# Reading a basic helix on a pyrin domain

## A tryptophan among lysines

A lone tryptophan sits on a helix of this target, surrounded by lysines and arginines. An antibody that settles here has to satisfy two neighbors at once: a flat, greasy ring and a crowd of positive charge. The target is a pyrin domain-containing protein from Characoidei, a group of fishes. Pyrin domains are small helical bundles that typically pair with other proteins in inflammatory signaling.

Everything below is computed, not measured: the structures are models, and each outcome comes from predicted interface scores.

Target sequence: MTTICKVLIDILDDLTGKDFKRFKWYMTDGKLNDIKSIARSKLENTSVEETVDLMIDQYKQDAGEVAEKILKNMEQNNLAEQLKNKLSEGTK

Starting antibody, heavy and light variable domains: VH: QVQLQQSGPELVRPGVSVKISCKGSGHTFTDYETHWVRQSHVKSLEWIGVIDSFFLDTNYNQRFKGKATMTVDKSSSTAYLELARLTSEDSAIYYCSRDYIYGPAQLEYWGQGTTLTVSS VL: DIMLTQSPLSLPVSLGDQASISCRSSQGLSKSNGNPAIEWYLQKPGQSPKLLIYKVSNRASGVPDRFSGSGSGTDFILKISRVEAEDLGVYYCFQDGRNPHTFGGGTKLEIK

In silico complex, binder last:
């Protein structure tokens, strides 16, 4: 399990169920301009762990940046900051 | 405006299963999630779980895993709660509640309730 | 499970009185994001619960401004500035910050 995978799971586990659905929603078609969408059918009934696997497959090294962008669009600024800090710790 | 109509009251024997429906109108079903809540004399309100209509994600109160099964039918704008292996402790009023998946509240719109009586 | 303890269990009032209903959680309700996830509901006899307050302090659509919510940490309060007959019933607090979501035991607002 990669460092970014563990960090993303940890962050997304802090979302409430409704907020986790909103996070997934932002990855679907037409929601955010500068990211490649993930098909709604692939995100159906997915756990946090499964969703992170899809993000890493889709976004590769950009998965952290995509997650941060989504969290900011959700006004989850505390989690976005935590994500940014945890990823910086991994590269130091 | 969101309106929720639940199926009628049920009187059943112990050990059987029952399926309660919650049909909605006045909204785009796939933008909503449906919560199930029960209310009894002994215990007040208990949250059973939630199912959304966009991702079909379910989240169950662990107390009700194995007892409750939530499903949706997108074509009829209807959510279902199936209750298995009923006992007298399952006698309660069962409510569906729906809320917009992007909204800040959880339980904004409520059905009228379905009374379940499990007789001995 | 998070236990929500409401007090008082019964609150007799005269019309026009101010009323305060307390909801105390057994643990902090937000994860590290600081999101307080308390809602308040009123249930009148023979009716479904009705949303009054969400996110601690925001009134739902159509809810009069005599209702206000406040609180932080583990302590939350619903206030009614001038009780009217239509406000009588049972008030429930509800948390969605932790799974499973849980309700308080209820506070009955009734005429003296």
């Amino acid at each position: 399990m990669t460092t970014i995978c563990k960090v993303l799971i940890d962050i997304l586990d802090d979302l409430t169920g409704k907020d986790f659905k909103r996070f997934k929603w932002y990855m679907t078609d037409g929601k955010l301009n500068d990211i490649k969408s993930i098909a709604r059918s692939k995100l159906e009934n997915t756990s946090v762990e499964e969703t992170v696997d899809l993000m890493i497959d889709q976004y590769k090294q950009d998965a952290g940046e995509v997650a941060e962008k989504i969290l900011k669009n959700m006004e989850q600024n505390n989690l976005a900051e935590q994500l940014k800090n945890k990823l910086s710790e991994g590269t130091k | 405006q969101v309106q929720l109509q639940q199926s009628g009251p049920e009187l059943v024997r112990p050990g059987v299963s029952v399926k309660i429906s919650c049909k909605g109108s006045g909204h785009t079903f796939t933008d909503y999630e449906t919560h199930w809540v029960r209310q009894s004399h002994v215990k007040s309100l208990e949250w059973i779980g939630v199912i959304d209509s966009f991702f079909l994600d379910t989240n169950y109160n662990q107390r009700f895993k194995g007892k409750a099964t939530m499903t949706v039918d997108k074509s009829s704008s209807t959510a279902y709660l199936e209750l298995a292996r009923l006992t007298s402790e399952d006698s309660a009023i069962y409510y569906c509640s729906r809320d917009y998946i992007y909204g800040p509240a959880q339980l904004e719109y409520w059905g009228q309730g379905t009374t379940l009586t499990v007789s001995s | 499970d998070i236990m929500l303890t409401q007090s008082p269990l019964s609150l007799p009032v005269s019309l026009g009185d101010q009323a305060s209903i307390s909801c105390r959680s057994s643990q902090g309700l937000s994860k590290s994001n600081g999101n307080p996830a308390i809602e308040w509901y009123l249930q009148k006899p023979g009716q479904s619960p009705k949303l009054l307050i969400y996110k601690v302090s925001n009134r739902a659509s159509g809810v009069p401004d005599r209702f206000s919510g406040s609180g932080s940490g583990t302590d939350f309060i619903l206030k009614i500035s001038r009780v009217e007959a239509e406000d009588l019933g049972v008030y429930y607090c509800f948390q969605d910050g932790r799974n499973p979501h849980t309700f308080g035991g209820g506070t009955k607002l009734e005429i003296k």

Residues are numbered sequentially along each chain. The tryptophan is W25, with K18, K21, R22 and K24 close by on the helix and R40 nearby. In the starting model, heavy-chain acids face the lysines: E33 pairs with K21, D57 with K24 and D99 with K18. Heavy F54 and F55, at the tip of CDR-H2, cover W25, T28 and R40. The light chain sits at the edge, where its N33 hydrogen-bonds to the target's Q76.

## The heavy-chain loops over the helix

What if the broadest contact in CDR-H2 becomes a charge? Heavy F55 lies across K21, K24, W25, T28, R40, L43 and E44, and its backbone bonds to that of N45. The first round makes it arginine (F55R), alongside heavy G103W, where the glycine's backbone bonds to K18, and light K31W, where the lysine has no steady contact. The trio ranks far worse, so the starting design remains the parent. The model gives no reliable placement for the new side chains; a likely problem is arginine's positive charge among so many others.

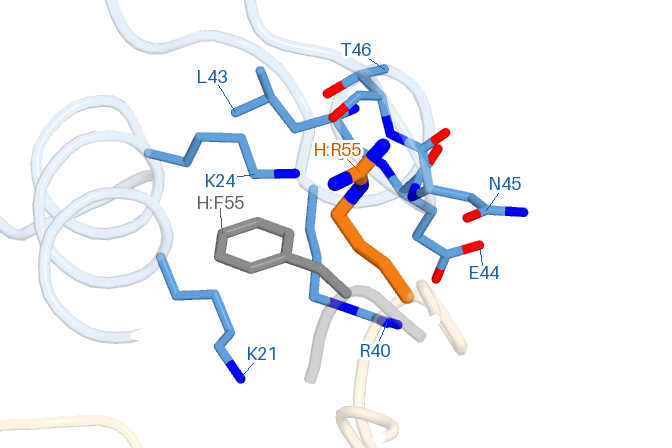
Heavy F55R laid onto the earlier pose, near the target's K21, K24, R40 and E44, with the old side chain gray, the new one orange and the target blue. Dashes in these pictures mark polar contacts in a single prediction; the text follows the consensus of the predictions, so the two can differ.

Can CDR-H3 go greasy beside K18? This round combines heavy D99L, Y100L and I101P. D99 forms a salt bridge with K18, Y100 offers it a backbone hydrogen bond, and I101 only grazes K18 and R22. Together they are predicted to bind much more weakly, and the parent stays. No dependable contacts emerge, but leucine cannot replace the charge of D99, which probably matters next to a lysine.

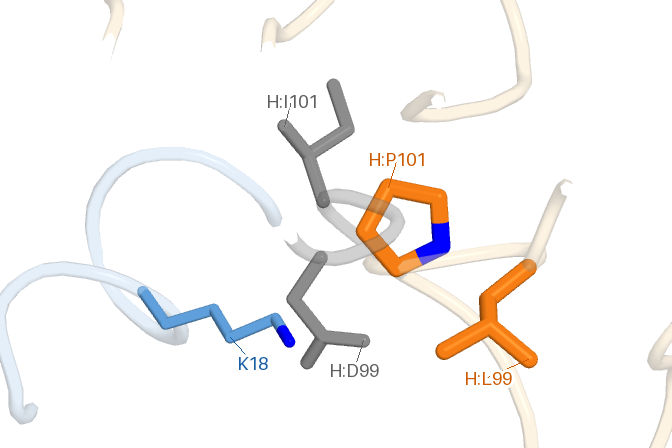
Heavy I101P and D99L beside the target's K18.

Would a lysine do at the other CDR-H2 phenylalanine? Heavy F54 packs against W25, T28 and R40, and its backbone bonds to R40. F54K is tried with heavy I101W and Q106Y, two positions that make only light contact around K18. The set is expected to hurt, though less severely than the previous two, and it is not carried forward. The new interface is not modelled reliably; lysine near R40 may well add repulsion.

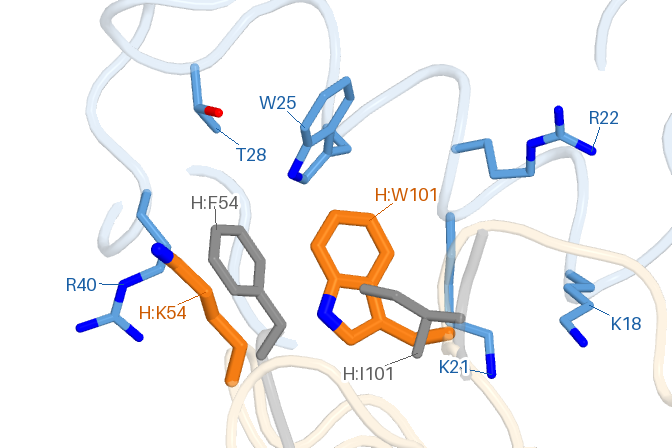
Heavy F54K and I101W laid onto the earlier pose, near the target's K18, R22, W25 and R40.

How much does the charge at heavy D57 count? Its side chain pairs with K24 and also hydrogen-bonds to the backbone of N45. D57N keeps the size and removes the charge, while light K31A and D96H change two residues without steady contacts. This round ranks far worse, leaving the parent in place. The pose is too uncertain to read, but an uncharged asparagine cannot form the salt bridge to K24.

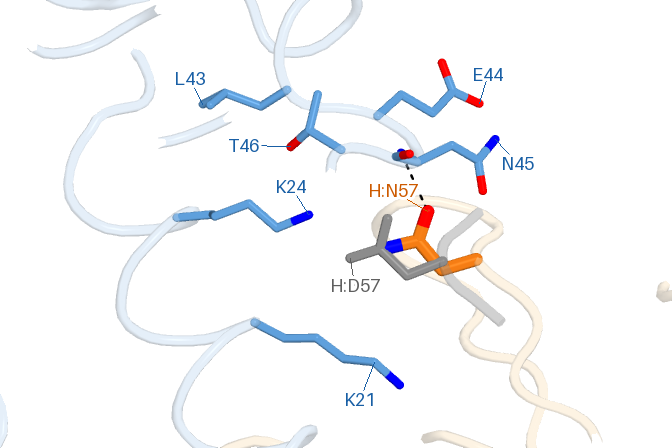
Heavy D57N near the target's K24, E44 and N45.

## Around K18, R40 and the two phenylalanines

Does K18 welcome another acid? Heavy Y100E places one beside it, together with heavy A105V, whose alanine gives K18 a backbone hydrogen bond, and Q106N, whose glutamine merely grazes it. The result is roughly a tie, so the parent is kept. E100 retains the backbone bond, V105 loses its own and N106 drifts out of contact. Meanwhile heavy E33 reaches K18 with a salt bridge and P104 supplies a backbone bond, gains that may offset the losses.

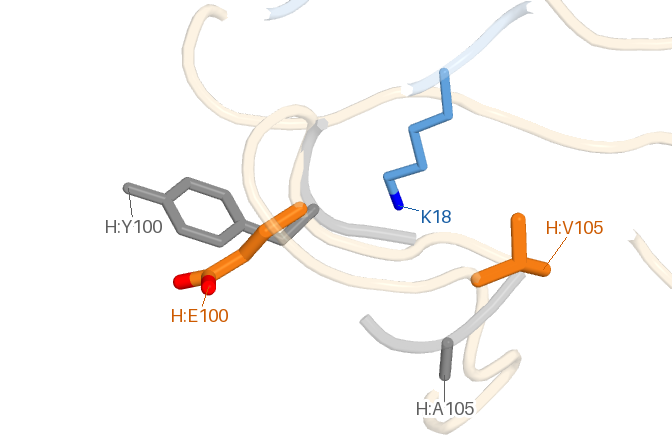
Heavy Y100E and A105V around the target's K18.

Can a polar side chain stand in for F54 above W25, T28 and R40? Heavy F54Q is joined by Y100V, at the tyrosine whose backbone bonds to K18, and by light S32F, at a serine that brushes D14 and L79. The combination is predicted to bind far more weakly and is dropped. With no trustworthy pose, the inference stays modest: glutamine lacks the aromatic surface that F54 offers W25.

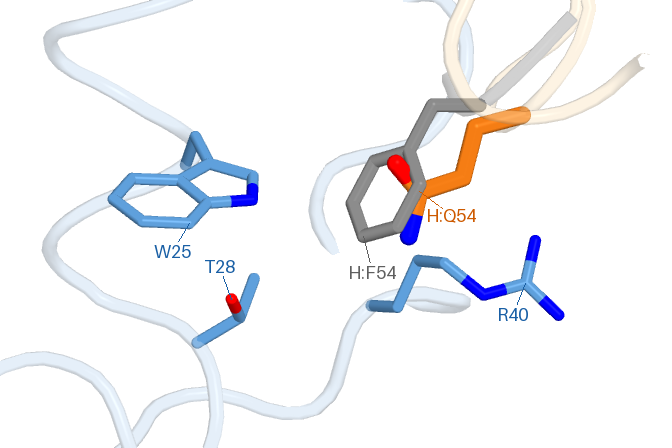
Heavy F54Q laid onto the earlier pose, near the target's W25, T28 and R40.

What remains if F55 is cut back to a stub? Heavy F55A removes nearly all of that broad side chain, E33K reverses the charge that pairs with K21, and D99N neutralizes the partner of K18. The trio ranks far worse, and the parent holds. Its contacts cannot be read with confidence, yet reversing a charge that faces a lysine is an obvious liability.

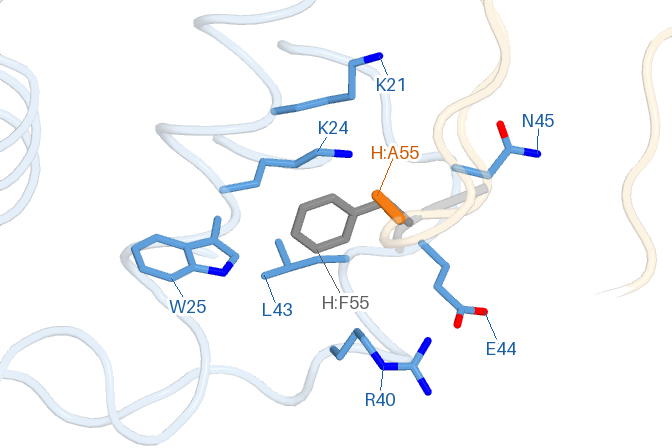
Heavy F55A laid onto the earlier pose, near the target's K21, K24, W25 and R40.

Is tyrosine close enough to phenylalanine at position 55? Heavy F55Y keeps the ring and adds a hydroxyl, F54K brings lysine back beside R40, and light K31M alters a residue with no steady contact. These mutations are expected to hurt badly, so none is kept. The model does not settle on a binding mode. The added hydroxyl may be unwelcome in a packed spot, but F54K clouds the reading.

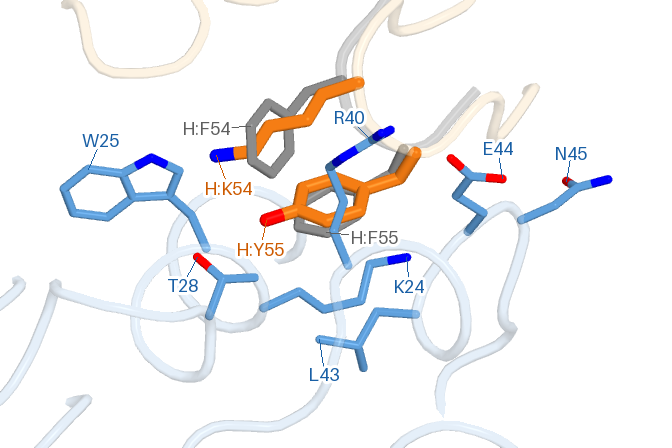
Heavy F55Y and F54K laid onto the earlier pose, near the target's W25, R40, L43 and N45.

What about a small greasy residue at 54? Heavy F54V trims the ring above W25, T28 and R40. It arrives with Y100D, at the residue whose backbone bonds to K18, and light K31R, at a lysine without steady contact. The score barely moves, and the parent stays. V54 keeps only R40, D100 preserves the backbone bond, and light R31 lightly touches D13, D14, L15 and T16. Arginine near those aspartates may compensate for the smaller side chain.

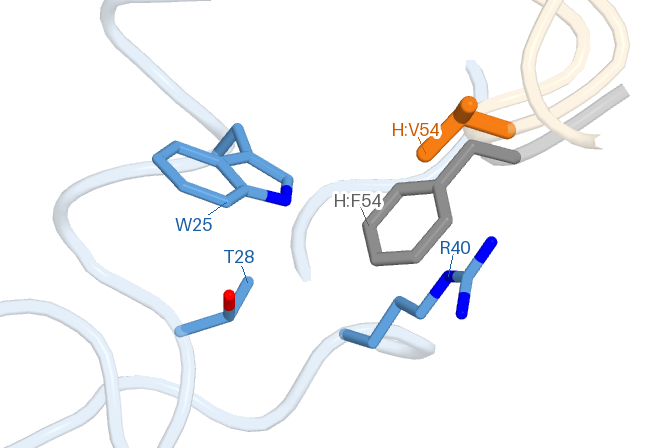
Heavy F54V near the target's W25, T28 and R40.

Can the acid facing K18 be one carbon longer? Heavy D99E keeps the charge of the salt bridge, L56F enlarges a leucine that skims E44 and N45, and light K31Y puts an aromatic ring where lysine made no steady contact. The set ranks far worse and is discarded. No reliable pose explains it; the extra length of glutamate may not fit, though either companion could be to blame.

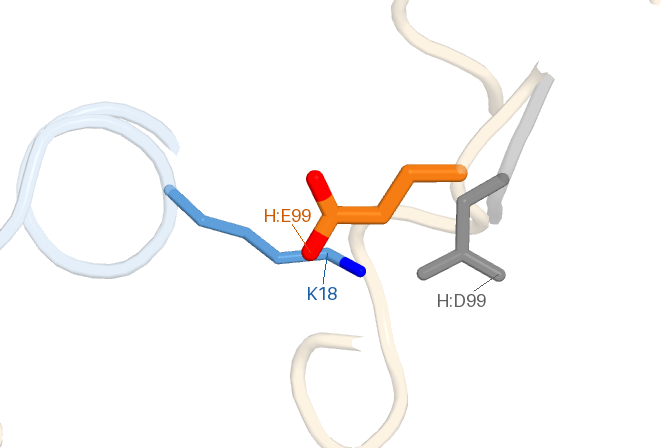
Heavy D99E laid onto the earlier pose, beside the target's K18.

## The tip of CDR-H3 and the light-chain edge

Must CDR-H3 meet W25 with a tyrosine? Heavy Y102 packs against R22 and W25 and hydrogen-bonds to the latter. Y102K replaces it, G103M adds a side chain where the glycine's backbone bonds to K18, and light N33Q lengthens the residue bonded to Q76. This combination is predicted to bind far more tightly and becomes the new parent. K102 still packs on W25 and gains a backbone bond to R22, while M103 keeps the one to K18. Heavy E33 now packs on K18, I101 on W25 and P104 on R22. The N45 backbone bond from F55 and the light-chain bond to Q76 disappear. Wider packing around W25 is a plausible reason, though no single mutation can claim the gain.

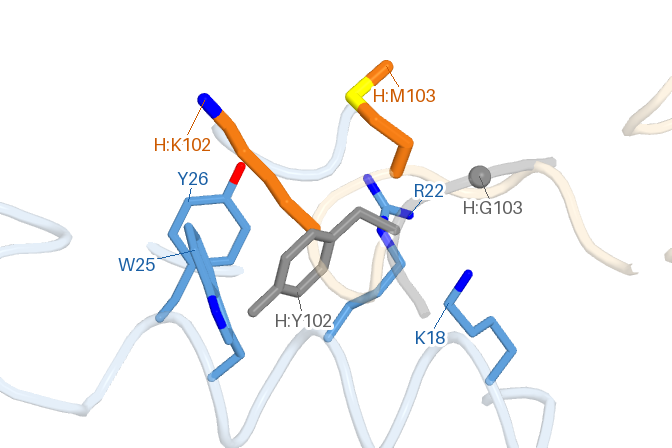
Heavy Y102K and G103M near the target's K18, R22 and W25.

Does the new parent tolerate a neutral residue at heavy 33? E33 packs on K18 and pairs with K21. E33Q is combined with F54V, at the phenylalanine over W25, T28 and R40, and light Q33E, at a residue with no steady contact. The outcome is much worse, and the parent survives. Q33 still reaches both lysines, but only with a hydrogen bond to K21. V54 loses T28, and light E33 gains a backbone bond to N78 while K31 and S32 lose theirs to D14. The missing charge opposite K21 is a reasonable suspect.

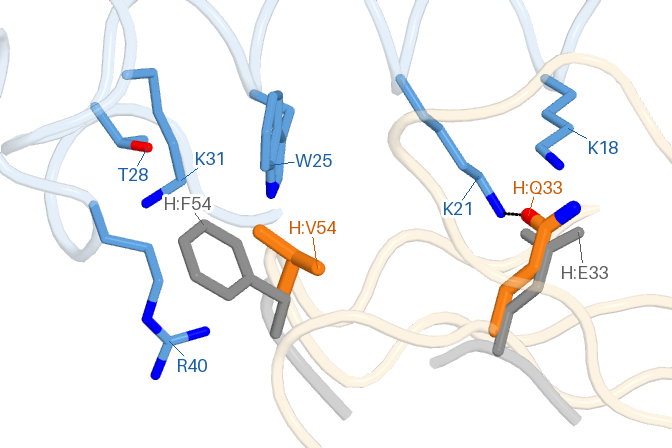
Heavy F54V and E33Q near the target's K18, K21, W25 and R40.

Would leucine, larger than valine, serve at 54? Heavy F54L is tried over W25, T28 and R40, with D99E at the K18 salt bridge and light K31I at a lysine that now packs on D14 and gives it a backbone bond. The trio ranks far worse and goes no further. Its contacts are unresolved; leucine is greasy but not aromatic, which may matter beside W25.

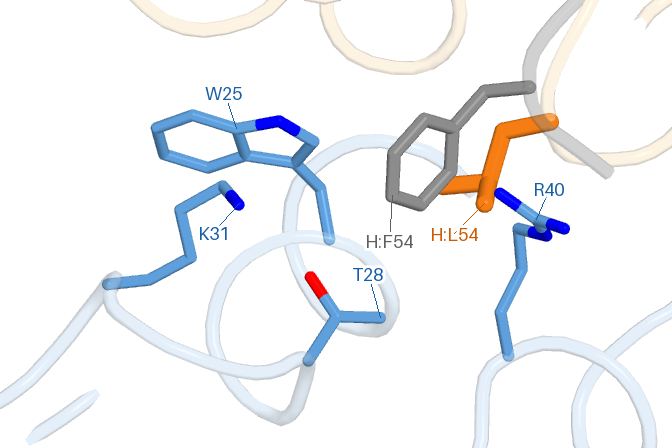
Heavy F54L near the target's W25, T28 and R40.

## From the phenylalanines to K24

Can histidine, another ring, replace F55? Heavy F55H changes the residue spread from K21 to E44, Y100F removes a hydroxyl from the tyrosine whose backbone bonds to K18, and A105S alters a second backbone partner of that lysine. Together they are expected to hurt severely, so the parent is unchanged. The model offers no firm pose; histidine's greater polarity is one possible cause.

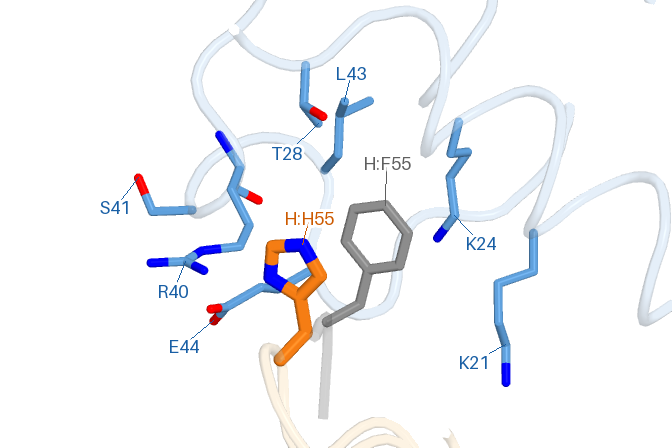
Heavy F55H laid onto the earlier pose, near the target's K21, K24, R40 and L43.

What if the acid facing K24 grows longer instead of losing its charge? Heavy D57E is paired with light S30N, at a serine that grazes D14, and light P100Q, at a proline with no steady contact. This round ranks better, and all three mutations enter the new parent. E57 keeps both the salt bridge to K24 and the hydrogen bond to the backbone of N45, and now packs on N45 too. Light R98 gains hydrogen bonds to the backbones of L12 and D13, while N30 and Q100 make no steady contact. Glutamate's extra length with the same charge may help, but the round does not isolate it.

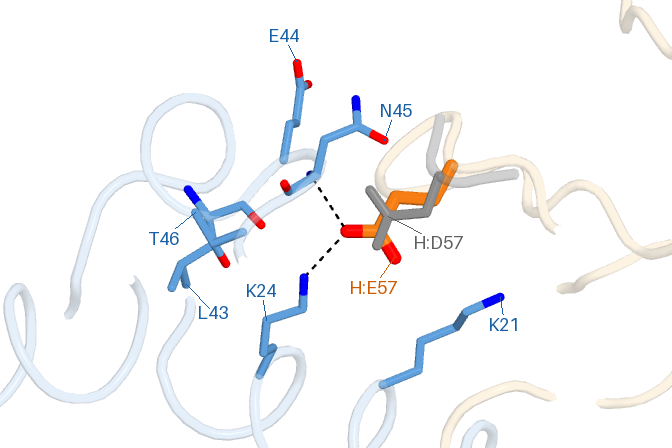
Heavy D57E near the target's K24, E44 and N45.

Does lysine at 54 fare differently in this parent? Heavy F54K returns over W25, T28 and R40, with I101N, at an isoleucine now packed on K21 and W25, and A105Y, at an alanine whose backbone bonds to K18. The prediction is much weaker binding, and the parent is retained. Without a clear pose, the simplest suspicion is again positive charge beside R40.

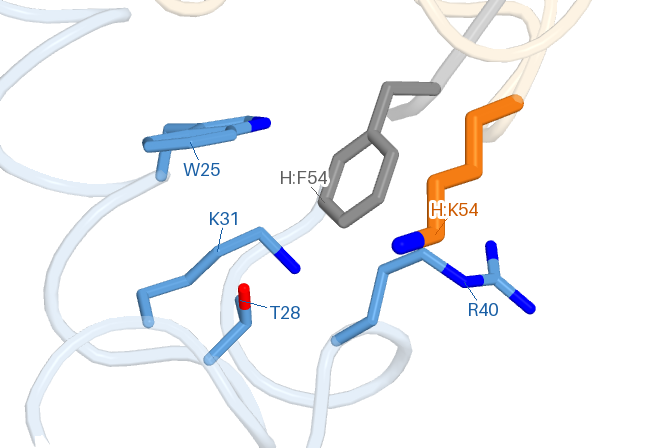
Heavy F54K laid onto the earlier pose, near the target's W25, T28 and R40.

Could I101 carry a charge? Heavy I101K puts lysine where isoleucine packs on K21 and W25. Y100F again strips the hydroxyl beside K18, and light S32Y enlarges a serine that skims D14. The set ranks far worse, so nothing changes. The new contacts are not resolved, but a lysine facing K21 would probably be repelled.

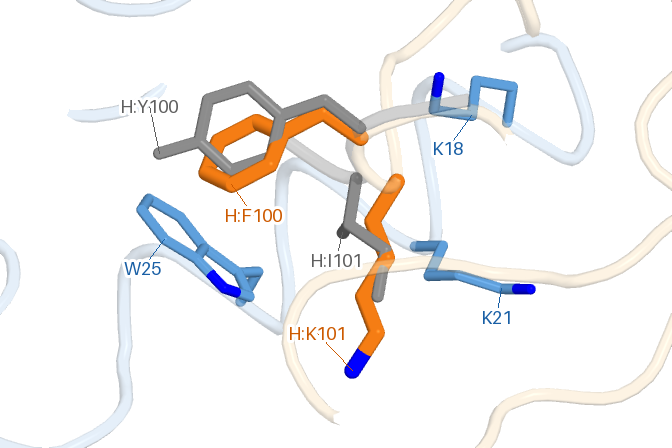
Heavy I101K and Y100F laid onto the earlier pose, near the target's K18, K21 and W25.

Is the charge at 57 still needed once glutamate is there? Heavy E57N removes the partner of K24, D99E lengthens the partner of K18, and Y100G strips the side chain from a residue whose backbone bonds to K18. The trio is predicted to bind far more weakly and is rejected. Its pose is unreliable, but asparagine again cannot make the salt bridge to K24.

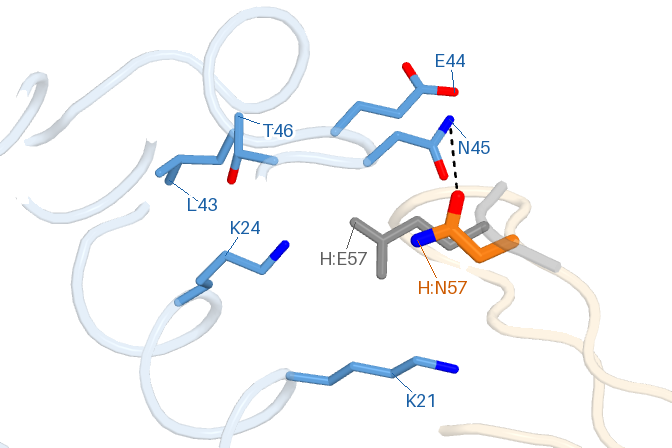
Heavy E57N near the target's K24, E44 and N45.

The best design is therefore the parent left standing, with heavy D57E, Y102K and G103M and light S30N, N33Q and P100Q. It ranks far better than the start.

Final design, heavy and light variable domains: VH: QVQLQQSGPELVRPGVSVKISCKGSGHTFTDYETHWVRQSHVKSLEWIGVIDSFFLETNYNQRFKGKATMTVDKSSSTAYLELARLTSEDSAIYYCSRDYIKMPAQLEYWGQGTTLTVSS VL: DIMLTQSPLSLPVSLGDQASISCRSSQGLNKSQGNPAIEWYLQKPGQSPKLLIYKVSNRASGVPDRFSGSGSGTDFILKISRVEAEDLGVYYCFQDGRNQHTFGGGTKLEIK

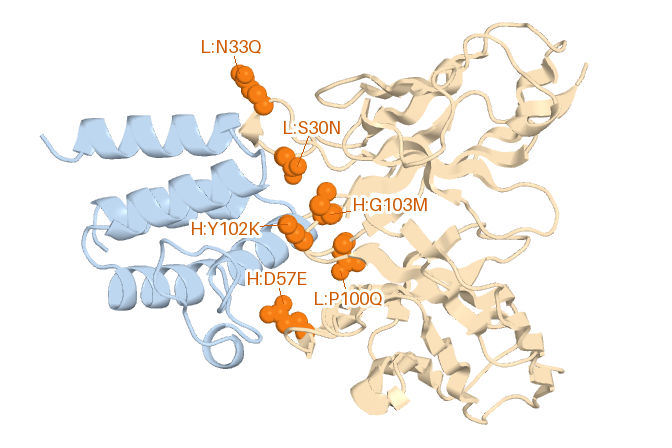
The whole final complex, with the target pale blue, the antibody pale orange and the changed side chains as orange spheres.

## What this face wants from a binder

The predictions favor acids opposite the lysines: heavy E33 for K21, D99 for K18, and aspartate or, better still, glutamate at 57 for K24. Every round that neutralizes or reverses one of these ranks far worse. At 99, even glutamate appears only in losing rounds, so aspartate is the safer choice, though its companions were never separated out.

Around W25, the predictions favor phenylalanine at heavy 54 and 55. Arginine, alanine, tyrosine and histidine at 55 all sit in rounds that rank far worse. At 54, lysine, glutamine and leucine also lose, while valine ties once and fails once. Isoleucine at 101 is worth keeping, since proline, tryptophan, asparagine and lysine all appear in losing sets.

Some positions look more forgiving. At heavy 100, both acids rank level with the parent, whereas greasy residues and glycine occur only in losing rounds. Lysine at 102 and methionine at 103 belong to the largest gain, but tryptophan at 103 does not fare well. On the light chain, a basic residue at 31 suits the nearby aspartates, and bulky rings at 32 have found no support.

The main thing to avoid is more positive charge against this basic helix. Lysine at 102 shows that the rule has exceptions, and because every round changes three residues at once, these lessons are best treated as strong hints rather than settled rules.